This site on a DUF5071 domain-containing protein from Bacillaceae posed a mixed chemical problem. Tryptophans, a tyrosine and a proline offered greasy surface, but they lay among acidic side chains, with a basic loop alongside. An 81-residue minibinder had to cover the rings while accommodating the charges. All structures and binding outcomes here were computed, not measured.

Target sequence: MVQLLDDYLPRHKHDFERVTKLNNLDRGELLPLLPSLMEWMQDINWPIAREVAQLLLTYPEDIIHLIKIVLTTNDEPWKYWCLEYLVKTMPEELRAEFKEDLIRIAEKPTVGEKDEDLDELAKEIVNTLE

Starting binder: MKLSKLSEKEKRKVIRFLRWDLMRLLKELQWFLEKGADEEELEEVKSDFEFVEKELKENGQNADEYRKKFDEYMKRLEEQR

Modelled complex:
Amino acid sequence: MVQLLDDYLPRHKHDFERVTKLNNLDRGELLPLLPSLMEWMQDINWPIAREVAQLLLTYPEDIIHLIKIVLTTNDEPWKYWCLEYLVKTMPEELRAEFKEDLIRIAEKPTVGEKDEDLDELAKEIVNTLE
Amino acid sequence: MKLSKLSEKEKRKVIRFLRWDLMRLLKELQWFLEKGADEEELEEVKSDFEFVEKELKENGQNADEYRKKFDEYMKRLEEQR
């Protein structure tokens, strides 16, 4: 079982074939793969990254926790692409799940977060919440 | 395109993109260590890294931490061959 699921994961940055096959999995099959698929958000300019972002958004409630984990790291590009390509596209009630995280970044950014303009992006997203 | 013709905000974004490109290339080398890569893939990453590193330095930025990591990963890749 575990070995077969790993066979669905993209093997390289041009593996559109596997991304296409992932779109055919049901939620139960896709759910255990989501943590690995989040790694493709580390650079939105990787060829398959935007298609993986769309795949991740198939079940946006199921990636909220995963995005919050990314926000705890020191990987500023990963944080930026998750906010820009995942969080910003979510319905307001799901964007609101990140309110505390976004206010922290906007008001108390780390040095790396400020240097990479994550505080400005967080402010932008907070401004979309009512 | 020369940075001197850009607004301050635009200059900062170009420099950020260059830094993120170096980070991306280092992540690709890390994946090569884990999964293997052929000579063509390695040469492409090497050429891209040298180009982006040069652009970053020509715009007054320090790239030494990226170069150090690149050299470390390249040494490890050579040892696998």
């Amino acid at each position: 079982m575990v070995q077969l699921l790993d066979d669905y994961l993209p093997r390289h940055k041009h593996d559109f074939e596997r991304v296409t096959k992932l779109n055919n999995l049901d939620r139960g099959e896709l759910l255990p793969l989501l943590p690995s698929l989040m790694e493709w958000m580390q650079d939105i300019n990787w060829p398959i990254a935007r298609e993986v972002a769309q795949l991740l958004l198939t079940y946006p409630e199921d990636i909220i926790h995963l995005i919050k984990i990314v926000l705890t790291t020191n990987d500023e590009p990963w944080k930026y692409w998750c906010l820009e390509y995942l969080v910003k596209t979510m319905p307001e009630e799901l964007r609101a799940e990140f309110k505390e995280d976004l206010i922290r970044i906007a008001e108390k950014p780390t040095v790396g977060e400020k240097d990479e303009d994550l505080d400005e992006l967080a402010k932008e997203i907070v401004n979309t919440l009512e | 395109m020369k940075l001197s013709k850009l607004s301050e905000k635009e200059k900062r974004k170009v420099i950020r993109f260059l830094r993120w490109d170096l980070m991306r290339l280092l992540k690709e080398l890390q994946w090569f260590l884990e999964k293997g890569a052929d000579e063509e893939e390695l040469e492409e990453v090497k050429s891209d890294f040298e180009f982006v590193e040069k652009e970053l330095k020509e715009n007054g930025q320090n790239a030494d931490e990226y170069r150090k990591k690149f050299d470390e990963y390249m040494k490890r890749l050579e040892e696998q061959r």

The binder presented its first helix to the site. Each design was made from the best one so far, the incumbent, and compared with it. Mutated residues are always the binder's.

## Design 1: positions 24 and 27

Arg24→Leu and Lys27→Trp replaced two cations that lay against target Trp46, forming salt bridges to target Asp43 and Asp75 respectively. Introduced into this binder, the pair was a large predicted setback for binding. No reliable pose emerged. Losing both bridges while adding a bulky ring may have been too much.

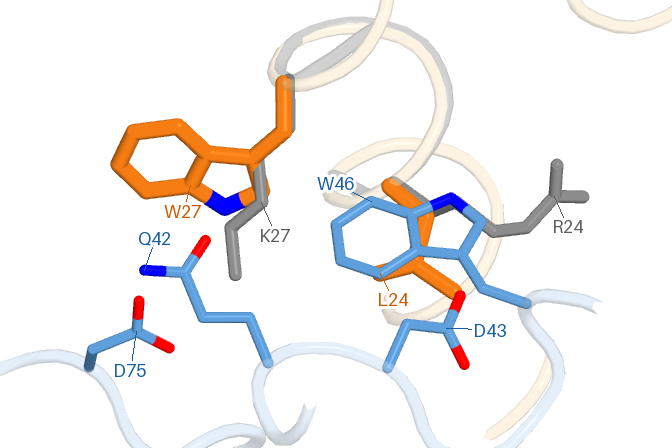
Arg24→Leu and Lys27→Trp, laid onto the earlier pose near target Gln42, Asp43, Trp46 and Asp75, with old side chains gray, new ones orange and target residues blue. Only one of the repeated predictions is pictured each time, with dashes for its possible hydrogen bonds; only those that persist from model to model count as bonds in the text.

## Design 2: positions 24 and 35

Arg24→Gly came with Lys35→Arg. Besides contacting target Asp43 and Trp46, Arg24 sat near the like charge of target Lys13; Lys35 only grazed target Pro10 and Arg11. The prediction flagged an affinity gain, and this became the incumbent. Gly24 hardly met the target, Arg35 made no lasting contact, and binder Glu41 settled against target His12. Relief of crowding or repulsion at 24 is plausible, though neither mutation was tested alone.

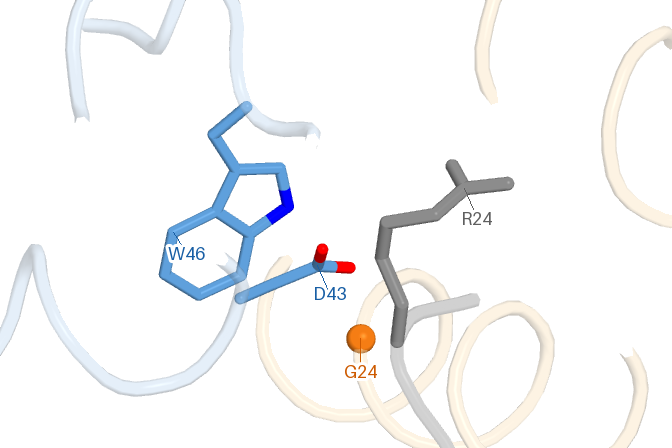
Arg24→Gly beside target Asp43 and Trp46.

## Design 3: positions 21 and 28

Asp21→Gly and Glu28→Asp changed two acids. Asp21 hydrogen-bonded to target Asn45, near the like-charged Asp43; Glu28 lay against target Lys13 and Trp46, with a salt bridge to the former and a hydrogen bond to the latter. Once both were introduced, the binder was predicted to be far weaker, with no dependable pose. A second glycine close to Gly24 may have loosened the helix.

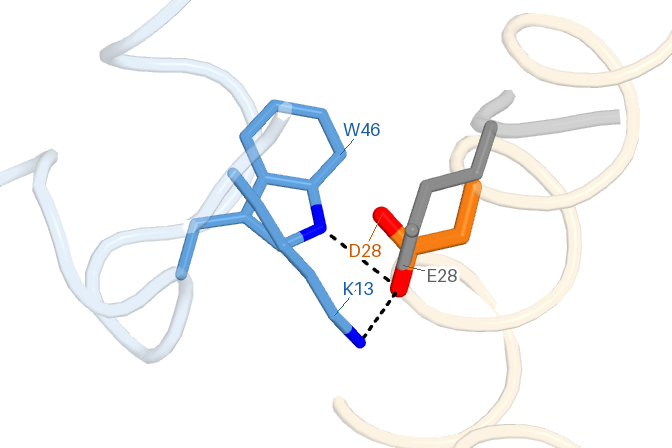
Glu28→Asp beside target Lys13 and Trp46.

## Design 4: positions 28 and 44

Glu28→Asp shortened the partner of target Lys13 and Trp46, while Glu44→Asn altered a second-helix residue hydrogen-bonded to target His14. Following these mutations, the modelled complex showed greatly impaired binding. Asp28 kept both polar links but no longer packed on target Trp46. Asn44 lost contact, as did binder Glu41 with target His12. The shorter side chains probably lacked reach.

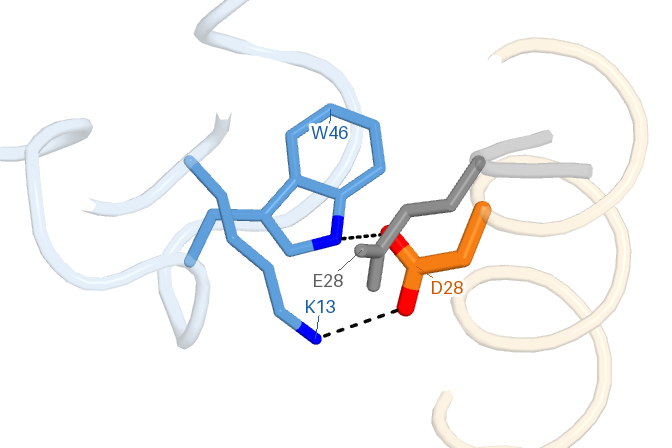
Glu28→Asp with target Lys13 and Trp46.

## Design 5: positions 16 and 24

Arg16→His accompanied Gly24→Glu. Arg16 formed a salt bridge to target Asp117 and a hydrogen bond to the backbone of target Glu116; Gly24 just brushed target Asp43 and Trp46. In this binder, the pair was a severe predicted setback, and the pose became uncertain. Histidine is short and mostly neutral, and the glutamate could have repelled target Asp43.

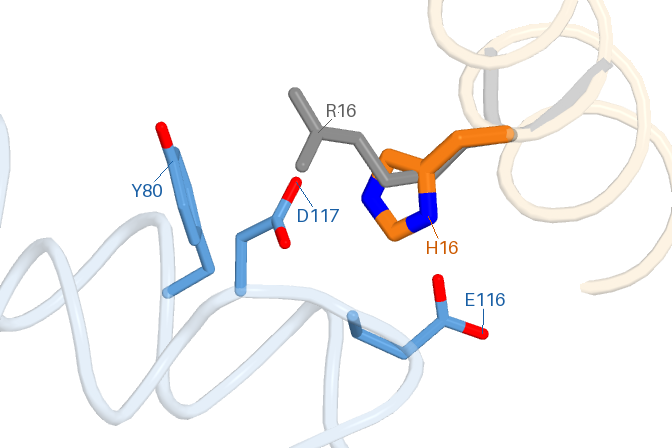
Arg16→His, laid onto the earlier pose near target Tyr80, Glu116 and Asp117.

## Design 6: positions 24 and 31

Gly24→Met added a side chain beside target Asp43, and Trp31→Arg replaced a ring resting on target Arg11 and Trp40. The calculation flagged a large affinity loss. Met24 packed against target Gln42, Asp43 and Pro77, but Arg31 only skimmed the surface. Binder Lys27 lost its packing and Arg16 its backbone hydrogen bond, although Glu44 gained a bridge to target Lys13. The helix may have been nudged off its seat.

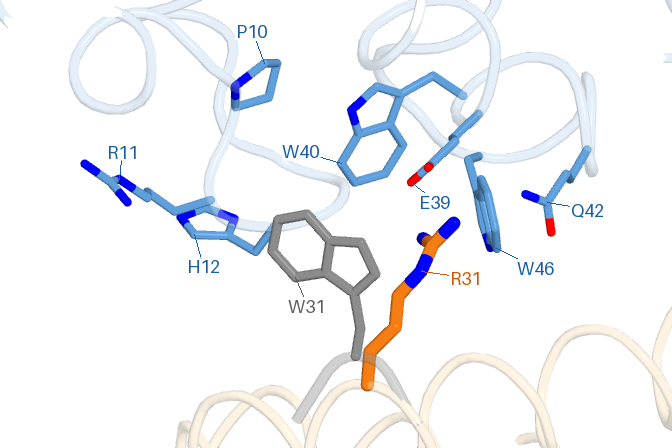
Trp31→Arg near target Arg11, Glu39, Trp40, Gln42 and Trp46.

## Design 7: positions 27 and 41

Lys27→Gly removed a side chain that lay along target Gln42 and Trp46, hydrogen-bonding to Gln42 and pairing with target Asp75. Glu41→Lys reversed a charge against target His12. With both introduced, the binder was expected to be much weaker, and it found no convincing pose. Glycine could replace none of the lysine's contacts, and Lys41 presumably suited the target's basic loop poorly.

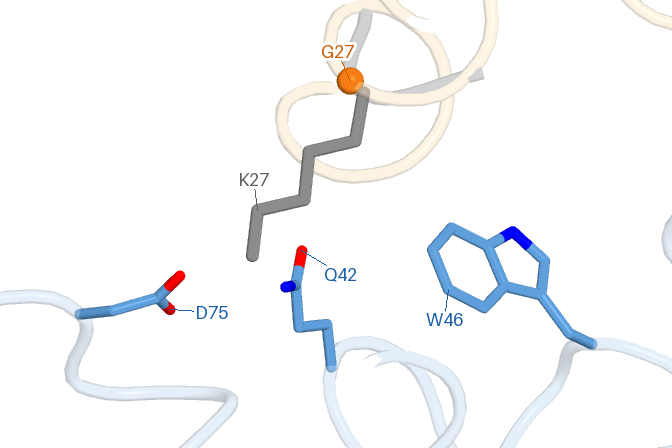
Lys27→Gly, laid onto the earlier pose near target Gln42, Trp46 and Asp75.

## Design 8: positions 16, 21 and 27

Arg16→Lys, Asp21→Val and Lys27→Glu changed the partners of target Asp117, Asn45 and Asp75 respectively. Following them, predicted binding was badly impaired, without a trustworthy pose. An acid facing target Asp75 is the obvious suspect, but the other mutations could have contributed.

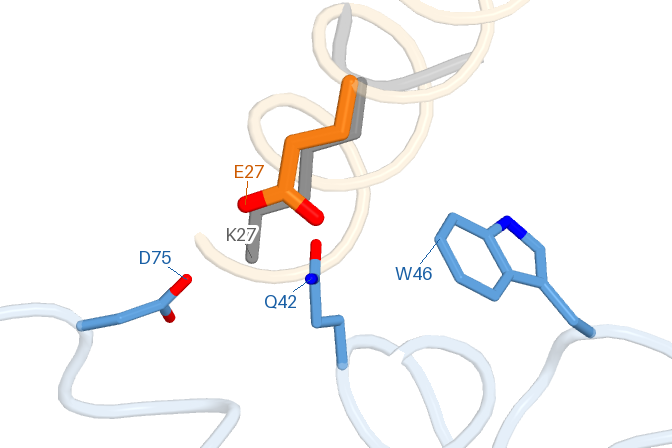
Lys27→Glu, laid onto the earlier pose near target Gln42, Trp46 and Asp75.

## Design 9: positions 12 and 16

Arg12→Asn and Arg16→His replaced arginines that both paired with target Asp117 and hydrogen-bonded to the target backbone, at Asp115 and Glu116 respectively. Introduced together, they were a major setback for computed binding. The complex could not be placed with confidence, probably because this acidic patch had lost two countercharges.

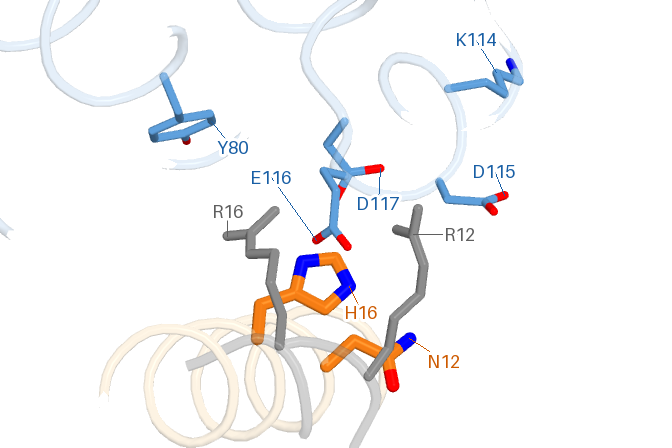
Arg12→Asn and Arg16→His near target Asp115, Glu116 and Asp117.

## Design 10: positions 16, 44 and 48

Arg16→Pro, Glu44→Lys and Asp48→Ile altered residues that contacted target Glu116 and Asp117, bonded to target His14, and grazed target Lys13, respectively. The trio was flagged for a steep loss of predicted affinity, with no settled pose. Proline likely disturbed the helix as well as removing a salt bridge, while the second helix became less complementary to the target's basic loop.

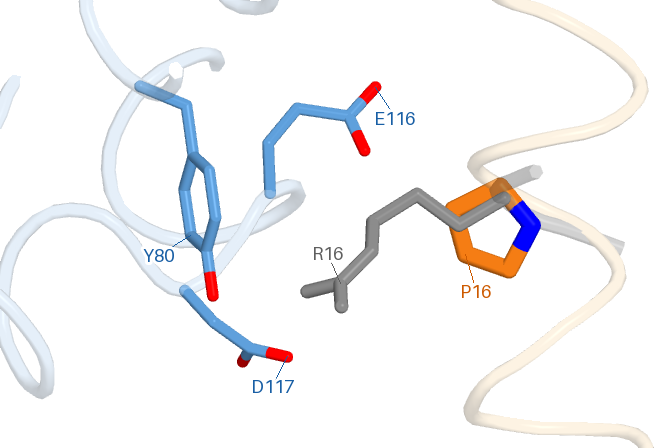
Arg16→Pro, laid onto the earlier pose near target Tyr80, Glu116 and Asp117.

## Design 11: positions 20 and 27

Trp20→Ile replaced a ring nestled among target Pro77, Tyr80, Trp81 and Glu116 and hydrogen-bonded to that glutamate. Lys27→Arg enlarged the cation facing target Asp75. Once these were in, the modelled binder became far weaker and its pose unreliable. Isoleucine may have covered the target's rings poorly, or arginine may not have fitted the lysine's place.

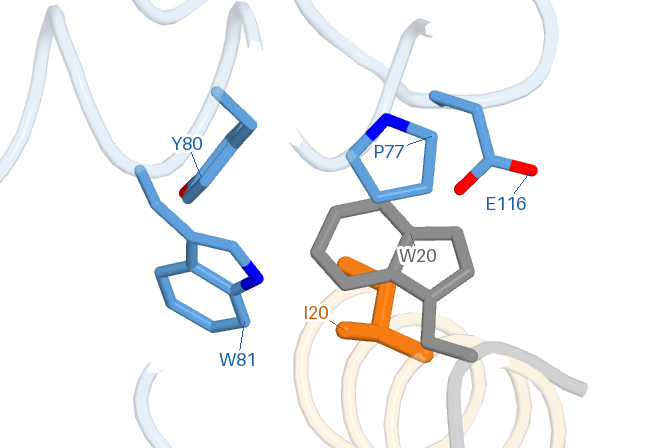
Trp20→Ile among target Pro77, Tyr80, Trp81 and Glu116.

## Design 12: positions 20 and 24

Trp20→Phe put a smaller ring against target Pro77, Tyr80 and Trp81, and Gly24→Thr added bulk where glycine had scarcely touched target Asp43 and Trp46. Afterward, the complex showed sharply impaired predicted binding. Phe20 kept the packing but not the hydrogen bond to target Glu116, and Thr24 bonded to target Asp43. Despite some gains elsewhere, binder Lys27 and Glu28 both stopped packing on target Trp46, suggesting that threonine propped the helix away.

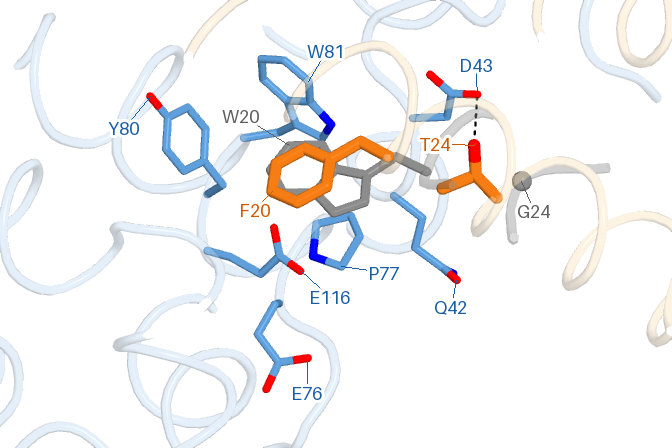
Trp20→Phe and Gly24→Thr near target Asp43, Pro77, Tyr80, Trp81 and Glu116.

## Design 13: positions 12, 24 and 28

Arg12→Asp, Gly24→Val and Glu28→Val changed the partner of target Asp117, the glycine beside target Asp43, and the partner of target Lys13. In this binder they amounted to a large predicted setback, leaving no credible pose. Two salt bridges were forfeited, and Asp12 would be expected to repel its acidic neighbors on the target.

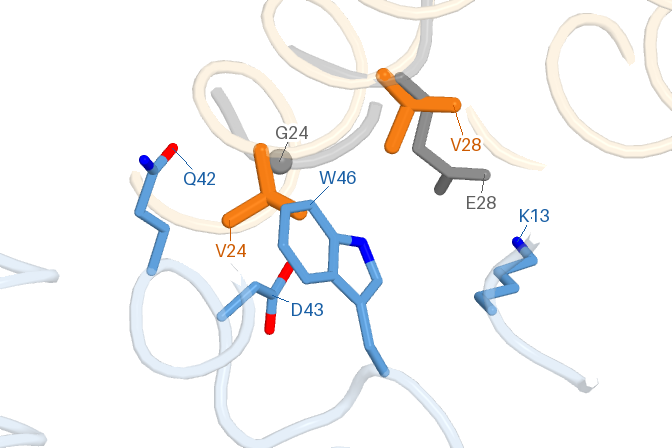
Glu28→Val and Gly24→Val, laid onto the earlier pose near target Lys13, Gln42, Asp43 and Trp46.

## Design 14: positions 1 and 31

Met1→Gln changed a terminus with no persistent target contact, and Trp31→Met replaced the ring on target Arg11 and Trp40. The prediction flagged a gain in affinity, making this the incumbent. Met31 packed on target Trp40 and Trp46, Gln1 stayed clear, and binder Glu41 left target His12. A flexible nonpolar chain may fit these rings better, although the pairing prevents firm attribution.

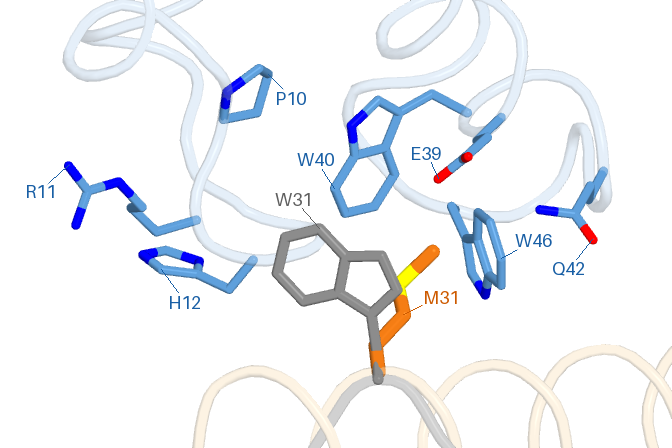
Trp31→Met near target Arg11, Trp40 and Trp46.

## Design 15: positions 20 and 24

Trp20→Leu removed the ring lying on target Pro77, Tyr80 and Trp81, while Gly24→Lys filled the space by target Asp43 and Trp46. With both introduced, the binder was predicted to be much weaker, and no clear pose formed. Leucine lacks a flat aromatic face, and lysine may have restored the crowding or repulsion suspected of Arg24.

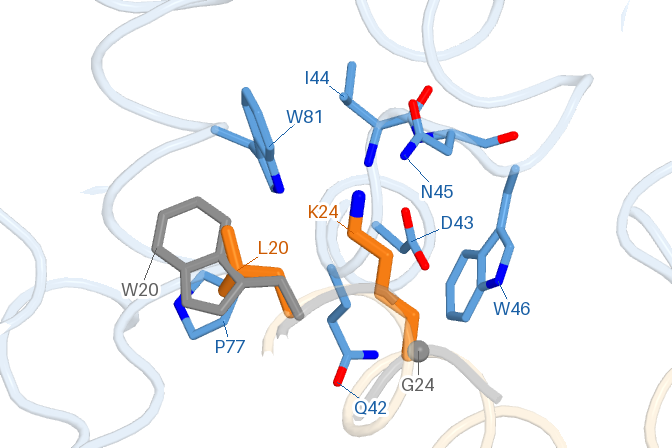
Trp20→Leu and Gly24→Lys, laid onto the earlier pose near target Asp43, Trp46, Pro77 and Trp81.

## Design 16: positions 17, 28 and 31

Phe17→Tyr, Glu28→Ser and Met31→Arg altered residues resting on target Trp81, on target Lys13 and Trp46, and on target Trp40 and Trp46, respectively. Following these mutations, computed binding was heavily impaired. Tyr17 kept its contact, but Ser28 lost target Lys13 and only brushed Trp46. Arg31 retained target Trp40 and paired with target Glu39, yet left Trp46. That new bridge apparently could not offset the losses.

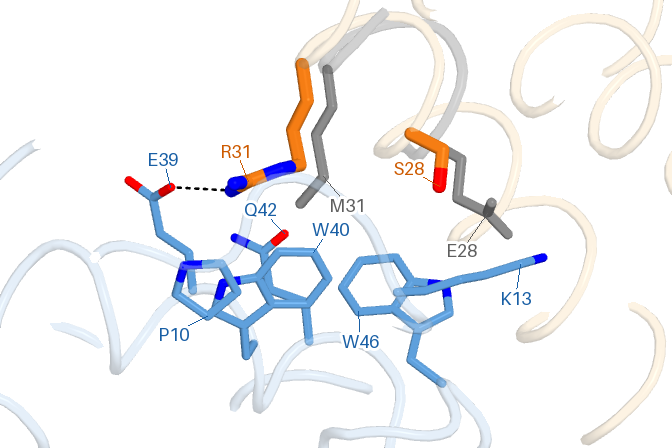
Met31→Arg and Glu28→Ser near target Lys13, Glu39, Trp40 and Trp46.

## Design 17: positions 16 and 44

Arg16→Tyr and Glu44→Asn replaced the partner of target Glu116 and Asp117 and the partner of target His14. Introduced here, they were a serious setback for predicted binding, with the pose left in doubt. Removing charged contacts from two separate patches probably left too little to orient the binder.

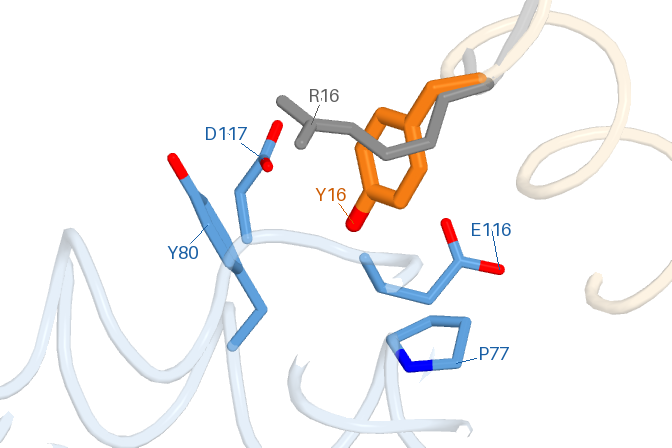
Arg16→Tyr, laid onto the earlier pose near target Pro77, Tyr80, Glu116 and Asp117.

## Design 18: positions 20, 23 and 25

Trp20→Phe came with Met23→Ile and Leu25→Gln. Trp20 lay among target Pro77, Tyr80, Trp81 and Glu116, Met23 rested on Pro77, and Leu25 had no stable target contact. The set was flagged as a predicted affinity gain and became the incumbent.

Phe20 and Ile23 preserved the packing, and Gln25 grazed target Asp43. Binder Arg12 gained a bridge to target Asp117, and Arg16 packed against and hydrogen-bonded to target Tyr80. Hydrogen bonds from binder residues 16, 20, 21 and 28 to the target's Glu116 backbone, Glu116, Asn45 and Trp46 were lost. The smaller ring may have let the helix reseat. Phe20's different fate in design 12 casts suspicion on Thr24, though other residues also differed.

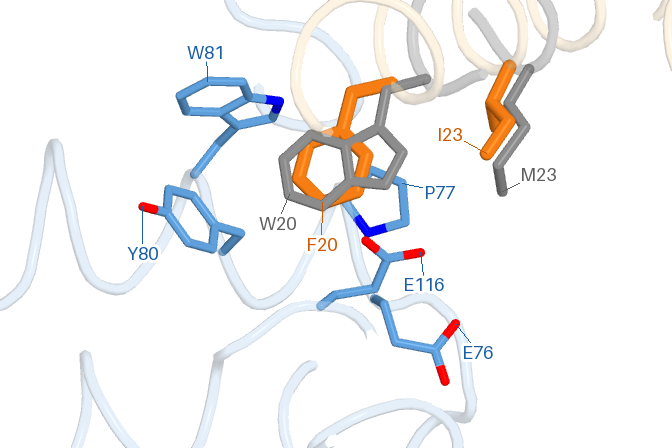
Trp20→Phe and Met23→Ile near target Pro77, Tyr80, Trp81 and Glu116.

## What this target wants

Design 18 was the best overall, with a confidently modelled interface and far better predicted binding than the start. It carried Met1→Gln, Trp20→Phe, Met23→Ile, Arg24→Gly, Leu25→Gln, Trp31→Met and Lys35→Arg.

Final binder: QKLSKLSEKEKRKVIRFLRFDLIGQLKELQMFLERGADEEELEEVKSDFEFVEKELKENGQNADEYRKKFDEYMKRLEEQR

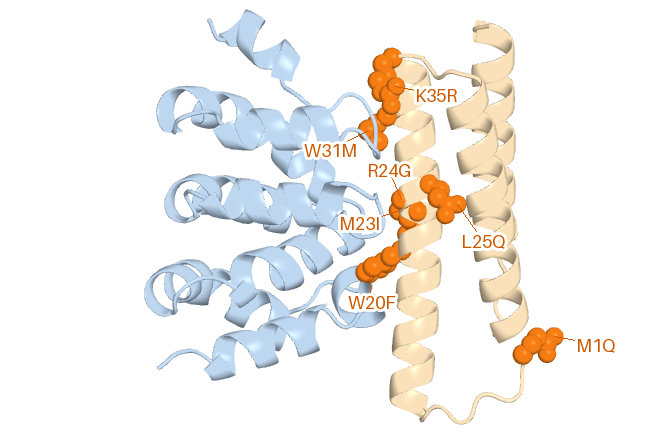
The final complex, with the target pale blue, the binder pale orange and side chains that differ from the start as orange spheres.

Since mutations always came in groups, the preference at each position is an inference. The predictions favor binder arginines at 12, 16 and 19 facing target Glu116 and Asp117. Beside them, they favor aromatic rings at 17 and 20 and a nonpolar side chain at 23, covering target Pro77, Tyr80 and Trp81. Further along, they favor glycine at 24, lysine at 27 reaching past target Gln42 and Trp46 to Asp75, and methionine at 31 on target Trp40 and Trp46. For the target's basic loop, they favor binder Glu28, Glu44 and Asp48, which all paired with target Lys13 in the final model, where binder Arg35 also reached the backbone of target Arg11.

The predictions argue against replacing Arg12, Arg16 or Lys27, shortening the glutamates at 28 and 44, or putting an aliphatic residue at 20 or arginine at 31. Every design that gave position 24 a side chain again fared far worse, even when that side chain made new contacts.